The target is inositol-phosphate phosphatase from Pentapetalae: MHLFTGVHGKGAFLNGKPIKVSSQSELVKSLLATEVGTKRDKSTVDATTNRINSLLFKVRSLRMTGSCALNLCGIACGRIDLFYLTGYGGPWDVAGGAVIVKEARGIIYDPSGKDFDITSQRVAASNPLLKEAFVEVLQQSE

The starting antibody Fv, with its heavy (HC) and light (LC) chains each numbered sequentially: VH: EVKLLESGPGLVQPSQTLSLTCTVSGFSLTKYTISWVRQPPGKGLEWIAAIWPDGDKEYNSALKSRLSINRDTSKSQVFLKMNSLQTEDTAIYFCTRSKENDGFMYWGPGTMVTVSS VL: DIQMTQSPPSLSASLGDKVTITCQASQDVFLNLAWYQQKPGKAPRQLIRYARLRSLGTPSRFSGSGSGRDFSFSISNVASEDIASYYCLQTDSLSTFGAGTKLEIK

Predicted complex (target, then binder):
């Protein structure tokens, strides 16, 4: 059982051991997690496919596993380097993971690079070194 | 354009309370952290207080008992008070802006405070 | 509170030299370390953020490295405009400046 915890100012932990995000600085060496969702209208599939195509040329590998919460925890423990998602259900899907990422010294933001808005159903996460490059690729693929 | 400007009394006497104002423009105080940093003449930089976008406050541990930071977001102003001034509080006082852990990217020009009888 | 030990306290260099300044944190601050240049009578200017990222307008001859507790800042090809004091800053828990390094040109 993996228990991820984070308390403001106290750090992030996995089964009581301190964790932190990765120090990866290069997109081409980065592990990316995301989801494709279940919506299958043409515009959604086209957007998802275009985004995945762009990312495959820019990152080391792409994983489509787990929930939003589990992927945010993967960021926080350094198992993955990049995460983004559009279309999560509501604030409950991201709230705990966002705290854990921040306590693990990671950052949470909108895929456009703007401030994270928990109500927007849009989230991205990484270490601070990767943000600018990741946002650039995400903006180009939209 | 991001701007920060400190204002204060210049000369104050020991035991009095220092009141400093940082007036900002070009951004909202609800989006960025404002810190106060001081520098005694000929010496290094010392962070003294911060106020976060959500209004949370932090203070240098050695000075905490004498410090109060507040803001008026509608006037784009941040206020620093320091009680029980001593001559070693003589310094240039800067306000600076940051976001998360980006560090202090924007600075005011500083205001000199001399604590002398 | 986190202590920052900055070395050396002063440096004297010739034009074109490479110089290196170090900061050591008393505990792990991850990448939450920045470097500042301050010329006499002026506010500090941020050169490096997140230990390694050059801030906007920072010339490429300035670089930073490290993570955790040990950090380095280098100026390659030192120029006369680099005469200044240099400070590290950790922002991981509260904020703490190093004591500073004064750079002079021979």
């Amino acid at each position: 059982m993996h228990l991820f915890t984070g308390v403001h100012g106290k750090g992030a932990f996995l089964n009581g051991k301190p964790i932190k995000v990765s120090s990866q600085s290069e997109l081409v060496k980065s592990l990316l997690a995301t989801e494709v969702g279940t919506k299958r209208d043409k515009s959604t599939v086209d957007a998802t496919t275009n985004r995945i195509n762009s990312l495959l040329f820019k990152v080391r590998s792409l994983r489509m596993t787990g929930s939003c919460a589990l992927n945010l925890c993967g960021i926080a423990c350094g198992r993955i380097d990049l995460f983004y998602l559009t279309g999560y259900g509501g604030p409950w899907d991201v709230a705990g993971g966002a705290v854990i990422v921040k306590e693990a010294r990671g950052i949470i933001y909108d895929p456009s690079g703007k401030d994270f808005d928990i109500t927007s159903q849009r989230v991205a996460a990484s270490n601070p070194l990767l943000k600018e490059a990741f946002v650039e690729v995400l903006q180009q693929s939209e | 354009e991001v701007k920060l400007l400190e204002s204060g009394p210049g000369l104050v006497q020991p035991s009095q309370t220092l009141s400093l104002t940082c007036t900002v423009s070009g951004f909202s105080l609800t989006k960025y952290t404002i810190s106060w940093v001081r520098q005694p003449p000929g010496k290094g930089l010392e962070w003294i207080a911060a106020i976060w976008p959500d209004g949370d406050k932090e203070y240098n541990s050695a000075l905490k008992s004498r410090l109060s930071i507040n803001r008026d977001t509608s006037k784009s102003q941040v206020f620093l008070k320091m009680n029980s001034l001593q001559t070693e509080d003589t310094a240039i006082y800067f306000c600076t802006r940051s976001k998360e852990n980006d560090g202090f990217m924007y600075w005011g020009p500083g205001t000199m405070v001399t604590v002398s009888s | 509170d986190i202590q920052m030990t900055q070395s050396p306290p002063s440096l004297s260099a010739s034009l074109g030299d490479k110089v290196t300044i170090t900061c050591q944190a008393s505990q792990d601050v991850f990448l939450n370390l920045a470097w500042y240049q301050q010329k006499p009578g002026k506010a500090p200017r941020q050169l490096i953020r997140y230990a390694r990222l050059r801030s906007l307008g920072t010339p490429s001859r300035f670089s930073g490295s490290g993570s955790g507790r040990d950090f380095s800042f280098s100026i390659s090809n030192v120029a006369s405009e680099d005469i200044a004091s240099y400070y590290c800053l950790q922002t991981d828990s509260l904020s703490t400046f190093g004591a500073g390094t004064k750079l002079e040109i021979k």

All structures and binding changes here are computed predictions, not lab measurements.

## Variant 1: LC F30A/Y50F

With LC F30A/Y50F, predicted affinity falls below that of the starting design, which stays the reference. Originally, LC Phe30 lies against target Lys20, Val21 and Arg105, and LC Tyr50 against target Pro128. The variant cannot be placed reliably. Losing the Phe30 ring is a plausible cause, but the missing tyrosine hydroxyl may also matter.

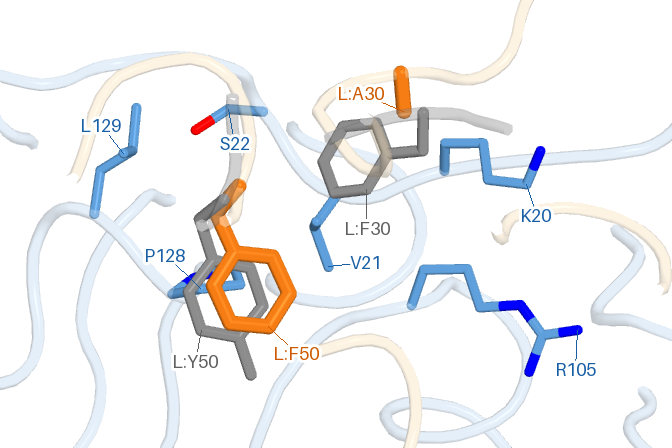
LC F30A/Y50F, with old side chains gray, new ones orange and target residues, including Lys20, Val21, Arg105 and Pro128, blue. Only one of the repeated predictions is pictured each time, with dashes for its possible hydrogen bonds; the text follows the consensus of the predictions, so the two can differ.

## Variant 2: HC P53A/G103A, LC N32F

HC P53A/G103A with LC N32F is predicted to bind worse. In the reference, LC Asn32 grazes target Arg105, and neither HC residue holds a contact. No dependable binding mode emerges afterward. Phenylalanine might crowd the arginine, or replacing proline and glycine might reshape the HC loops.

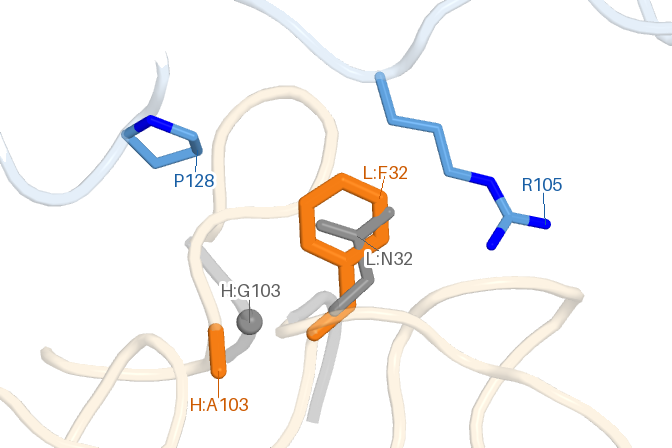
LC N32F and HC G103A with target Arg105 and Pro128.

## Variant 3: HC W52D

HC W52D is predicted to strengthen binding and becomes the reference. A bulky aromatic in CDR-H2 gives way to a small acid. Neither touches the target consistently, so the contacts do not explain the gain.

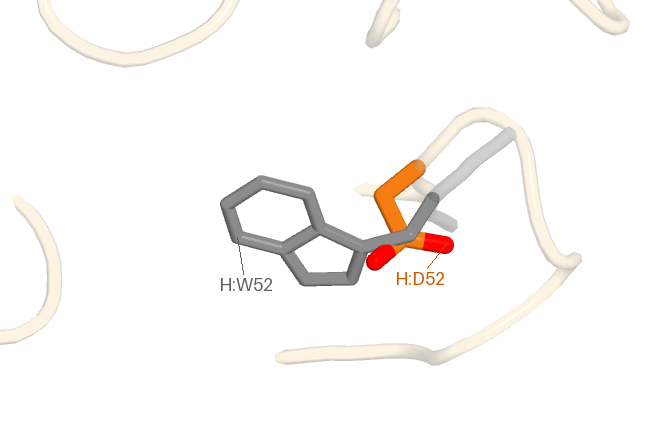
HC W52D, with no target residue near enough to draw.

## Variant 4: HC E100P, LC Y50N/L53H

Predicted affinity falls sharply with HC E100P and LC Y50N/L53H. Beforehand, LC Tyr50 and Leu53 cover Pro128 and Leu129 on a target helix, while HC Glu100 brushes target Ile107. The new complex is too uncertain to read. More polar side chains probably suit that nonpolar helix patch poorly, and proline could also distort CDR-H3.

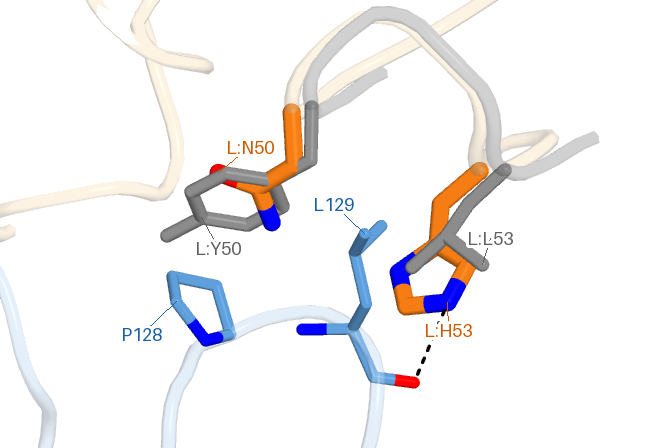
LC Y50N/L53H with target Pro128 and Leu129.

## Variant 5: HC K99E

HC K99E is predicted to be very harmful. HC Lys99 in CDR-H3 forms a salt bridge with target Asp115, and with glutamate there the antibody has no convincing placement. The loss belongs to this change alone, most likely because an attractive charge pair turns repulsive.

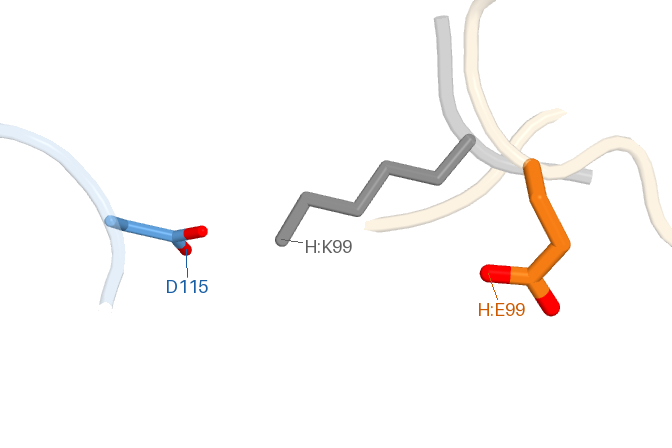
HC K99E with target Asp115.

## Variant 6: HC D54Y

HC D54Y leaves predicted affinity about the same and is not kept. Neither aspartate nor tyrosine at this CDR-H2 position makes a lasting contact with the target here.

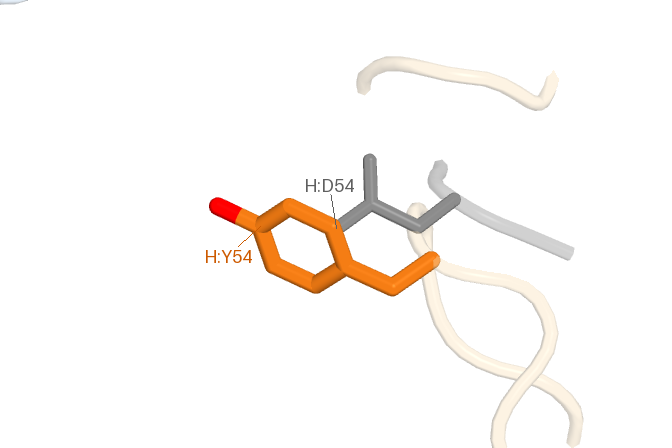
HC D54Y, with no target residue in drawing range.

## Variant 7: HC D56T

HC D56T is predicted to be harmless but no help, so the reference stands. It removes a negative charge from CDR-H2, at a spot where neither side chain steadily engages the target.

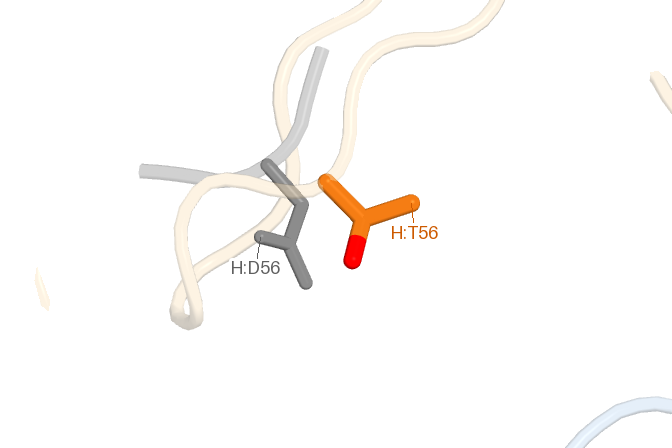
HC D56T, with no target residue close enough to show.

## Variant 8: LC R52M/L53V/D92E

LC R52M/L53V/D92E is predicted to weaken binding greatly. In the reference, LC Arg52 and Leu53 rest on target Leu129, and LC Asp92 in CDR-L3 forms a salt bridge with target Arg105. The variant's position is unresolved. Valine may fall short of the leucine, and glutamate, despite keeping the charge, may be too long for the bridge.

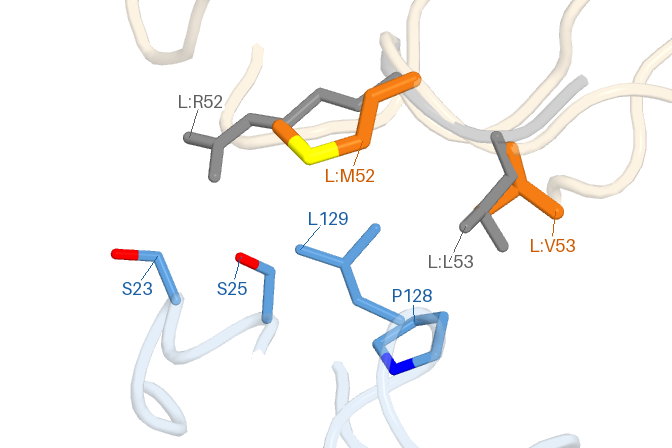
LC R52M/L53V with target Ser23, Ser25, Pro128 and Leu129.

## Variant 9: HC F104E

Predicted affinity holds roughly level with HC F104E, which is not carried forward. This CDR-H3 position has no persistent target contact before or after. Nearby, HC Asn101 gains contact with target Ile107 and a hydrogen bond to the backbone of target Ile108, so added contacts need not bring a net benefit.

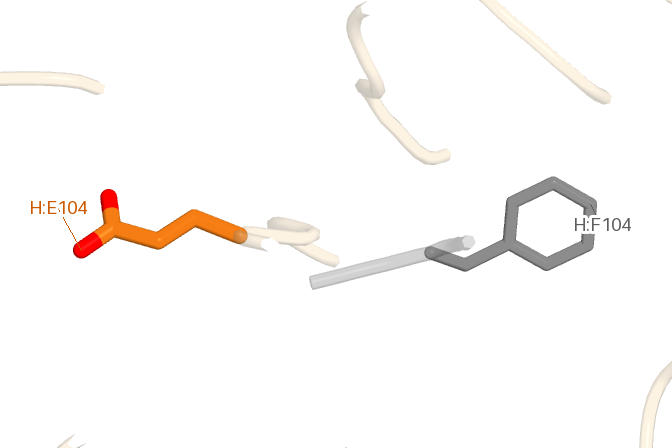
HC F104E, with the old binder laid onto the new pose and no target residue near enough to draw.

## Variant 10: HC E100A, LC R52K/L53G

For HC E100A with LC R52K/L53G, predicted affinity is much lower. The old LC side chains meet target Leu129 and HC Glu100 skims target Ile107, whereas the new contacts cannot be assigned with confidence. Glycine removes the leucine's nonpolar surface and may loosen CDR-L2. Every variant replacing LC Leu53 so far fares badly, though always alongside other changes.

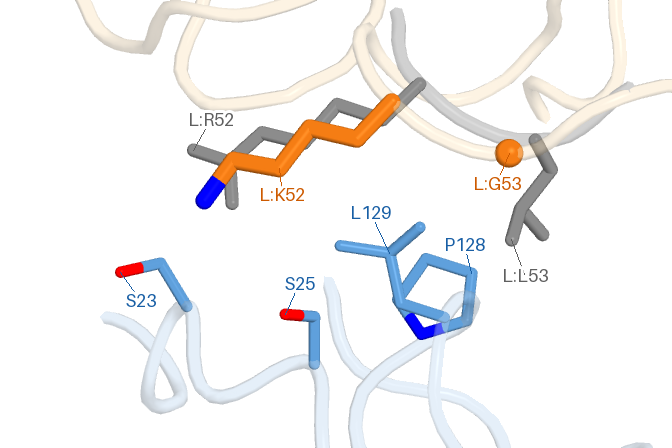
LC R52K/L53G with target Ser23, Ser25, Pro128 and Leu129.

## Variant 11: HC D54K

HC D54K is predicted to bind about as well as the reference, which is retained. Neither charge at this position finds a stable target partner. Elsewhere, a backbone hydrogen bond between LC Asp28 and target Arg105 disappears at no evident cost.

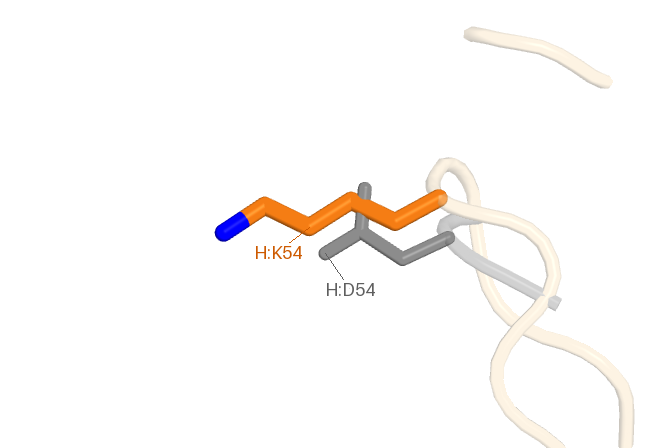
HC D54K, with the target too distant to be drawn.

## Variant 12: HC E100I, LC F30W

HC E100I with LC F30W is predicted to bind far worse. LC Phe30 in the reference fits against target Lys20, Val21 and Arg105, and HC Glu100 only just reaches target Ile107. The variant yields no trustworthy arrangement. Tryptophan may be too large for its site, or the branched, nonpolar isoleucine may not suit CDR-H3.

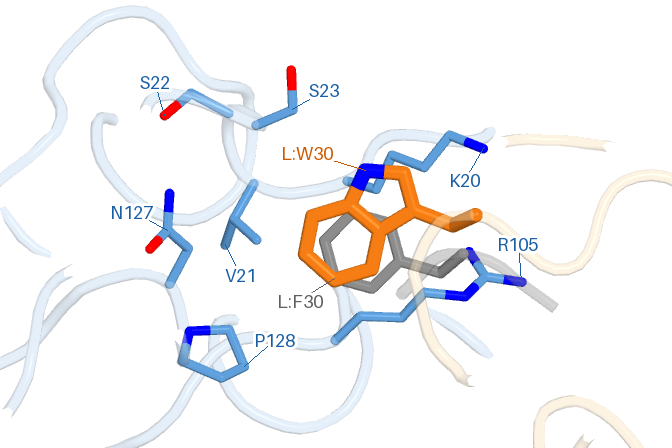
LC F30W with target residues including Lys20, Val21 and Arg105.

## Variant 13: HC E100M, LC F30L

Pairing HC E100M with LC F30L makes predicted affinity fall steeply. The same reference contacts are at stake, and the new placement is again uncertain. Leucine is hydrophobic but lacks a flat ring, so together with the alanine and tryptophan variants this suggests that phenylalanine's shape matters. However, every variant removing the acid at HC 100 also does badly, and the explanations cannot be separated.

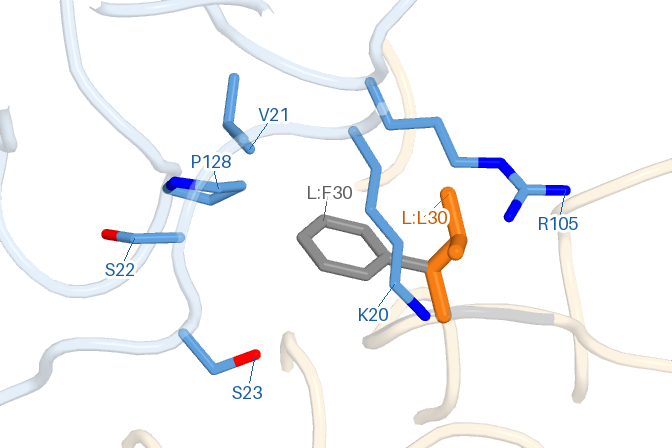
LC F30L, laid onto the earlier design's pose, with target residues including Lys20, Val21 and Arg105.

## Variant 14: HC D54Y/D56T, LC N32L

Predicted affinity rises with HC D54Y/D56T and LC N32L, making this the new reference. None of the replaced residues has a steady contact in the previous reference. Now HC Tyr54 leans against His8 in a target loop, HC Thr56 lightly touches it, and the earlier addition HC Asp52 hydrogen-bonds to it. LC Leu32 settles against target Arg105, perhaps along the arginine's nonpolar stem.

Elsewhere, HC Asn101 gains a hydrogen bond to target Arg105, and LC Phe30 reaches target Ser22. LC Asp28 gives up its salt bridge to target Lys20 and its backbone hydrogen bond to target Arg105. Each HC change is neutral alone, so the gain may come from LC Leu32 or from the combination.

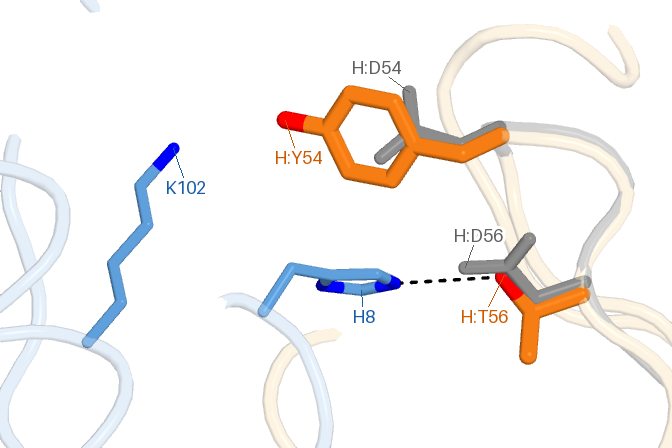
HC D54Y/D56T with target His8 and Lys102, the old binder laid onto the new pose.

## Variant 15: HC E100D, LC R52S

HC E100D with LC R52S is predicted to be helpful and is carried forward. By now HC Glu100 sits against Ile107 on a target strand, and the shorter aspartate preserves both contact and charge. LC Arg52 has only glancing contact with target Ser23, Ser25 and Leu129, while serine just grazes Leu129. Trimming long, flexible side chains may help, but the contacts offer no clear explanation and neither change is isolated.

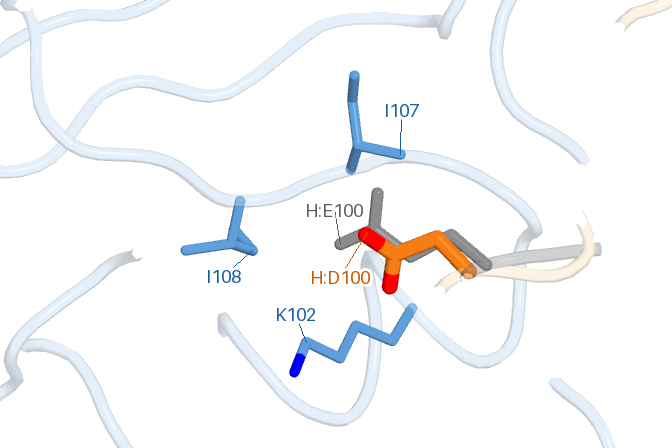
HC E100D with target Lys102, Ile107 and Ile108.

## The resulting design

Variant 15 is the best overall. It carries HC W52D/D54Y/D56T/E100D and LC N32L/R52S, and is predicted to bind far better than the start, with a confidently modelled interface.

Its sequence: VH: EVKLLESGPGLVQPSQTLSLTCTVSGFSLTKYTISWVRQPPGKGLEWIAAIDPYGTKEYNSALKSRLSINRDTSKSQVFLKMNSLQTEDTAIYFCTRSKDNDGFMYWGPGTMVTVSS VL: DIQMTQSPPSLSASLGDKVTITCQASQDVFLLLAWYQQKPGKAPRQLIRYASLRSLGTPSRFSGSGSGRDFSFSISNVASEDIASYYCLQTDSLSTFGAGTKLEIK

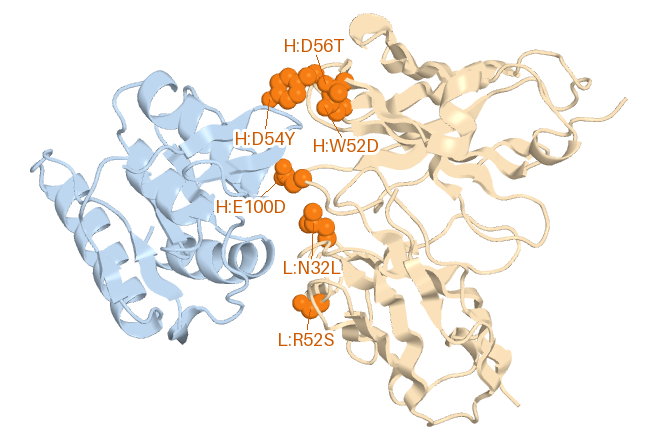
The final complex, with the target pale blue, the binder pale orange and side chains that differ from the start as orange spheres.

## What this target wants

The predictions favor complementary charges: lysine at HC 99 facing target Asp115, the most directly supported requirement, and aspartate at LC 92 facing target Arg105. Around that arginine they favor LC Leu32, a hydrogen-bonding HC Asn101 and the ring of LC Phe30, which also covers target Lys20 and Val21.

On the target helix, they favor nonpolar cover, with LC Tyr50 on Pro128 and LC Leu31 and Leu53 on Leu129, while LC 52 can be small. Target His8 is met by a small hydrogen-bonding acid at HC 52 and an aromatic at HC 54, and target Ile107 by a short acid at HC 100.

The predictions argue most clearly against reversing the charge at HC 99. On the less direct evidence of combined changes, they also disfavor replacing LC Phe30, making LC Leu53 smaller or polar, and removing the acid at HC 100.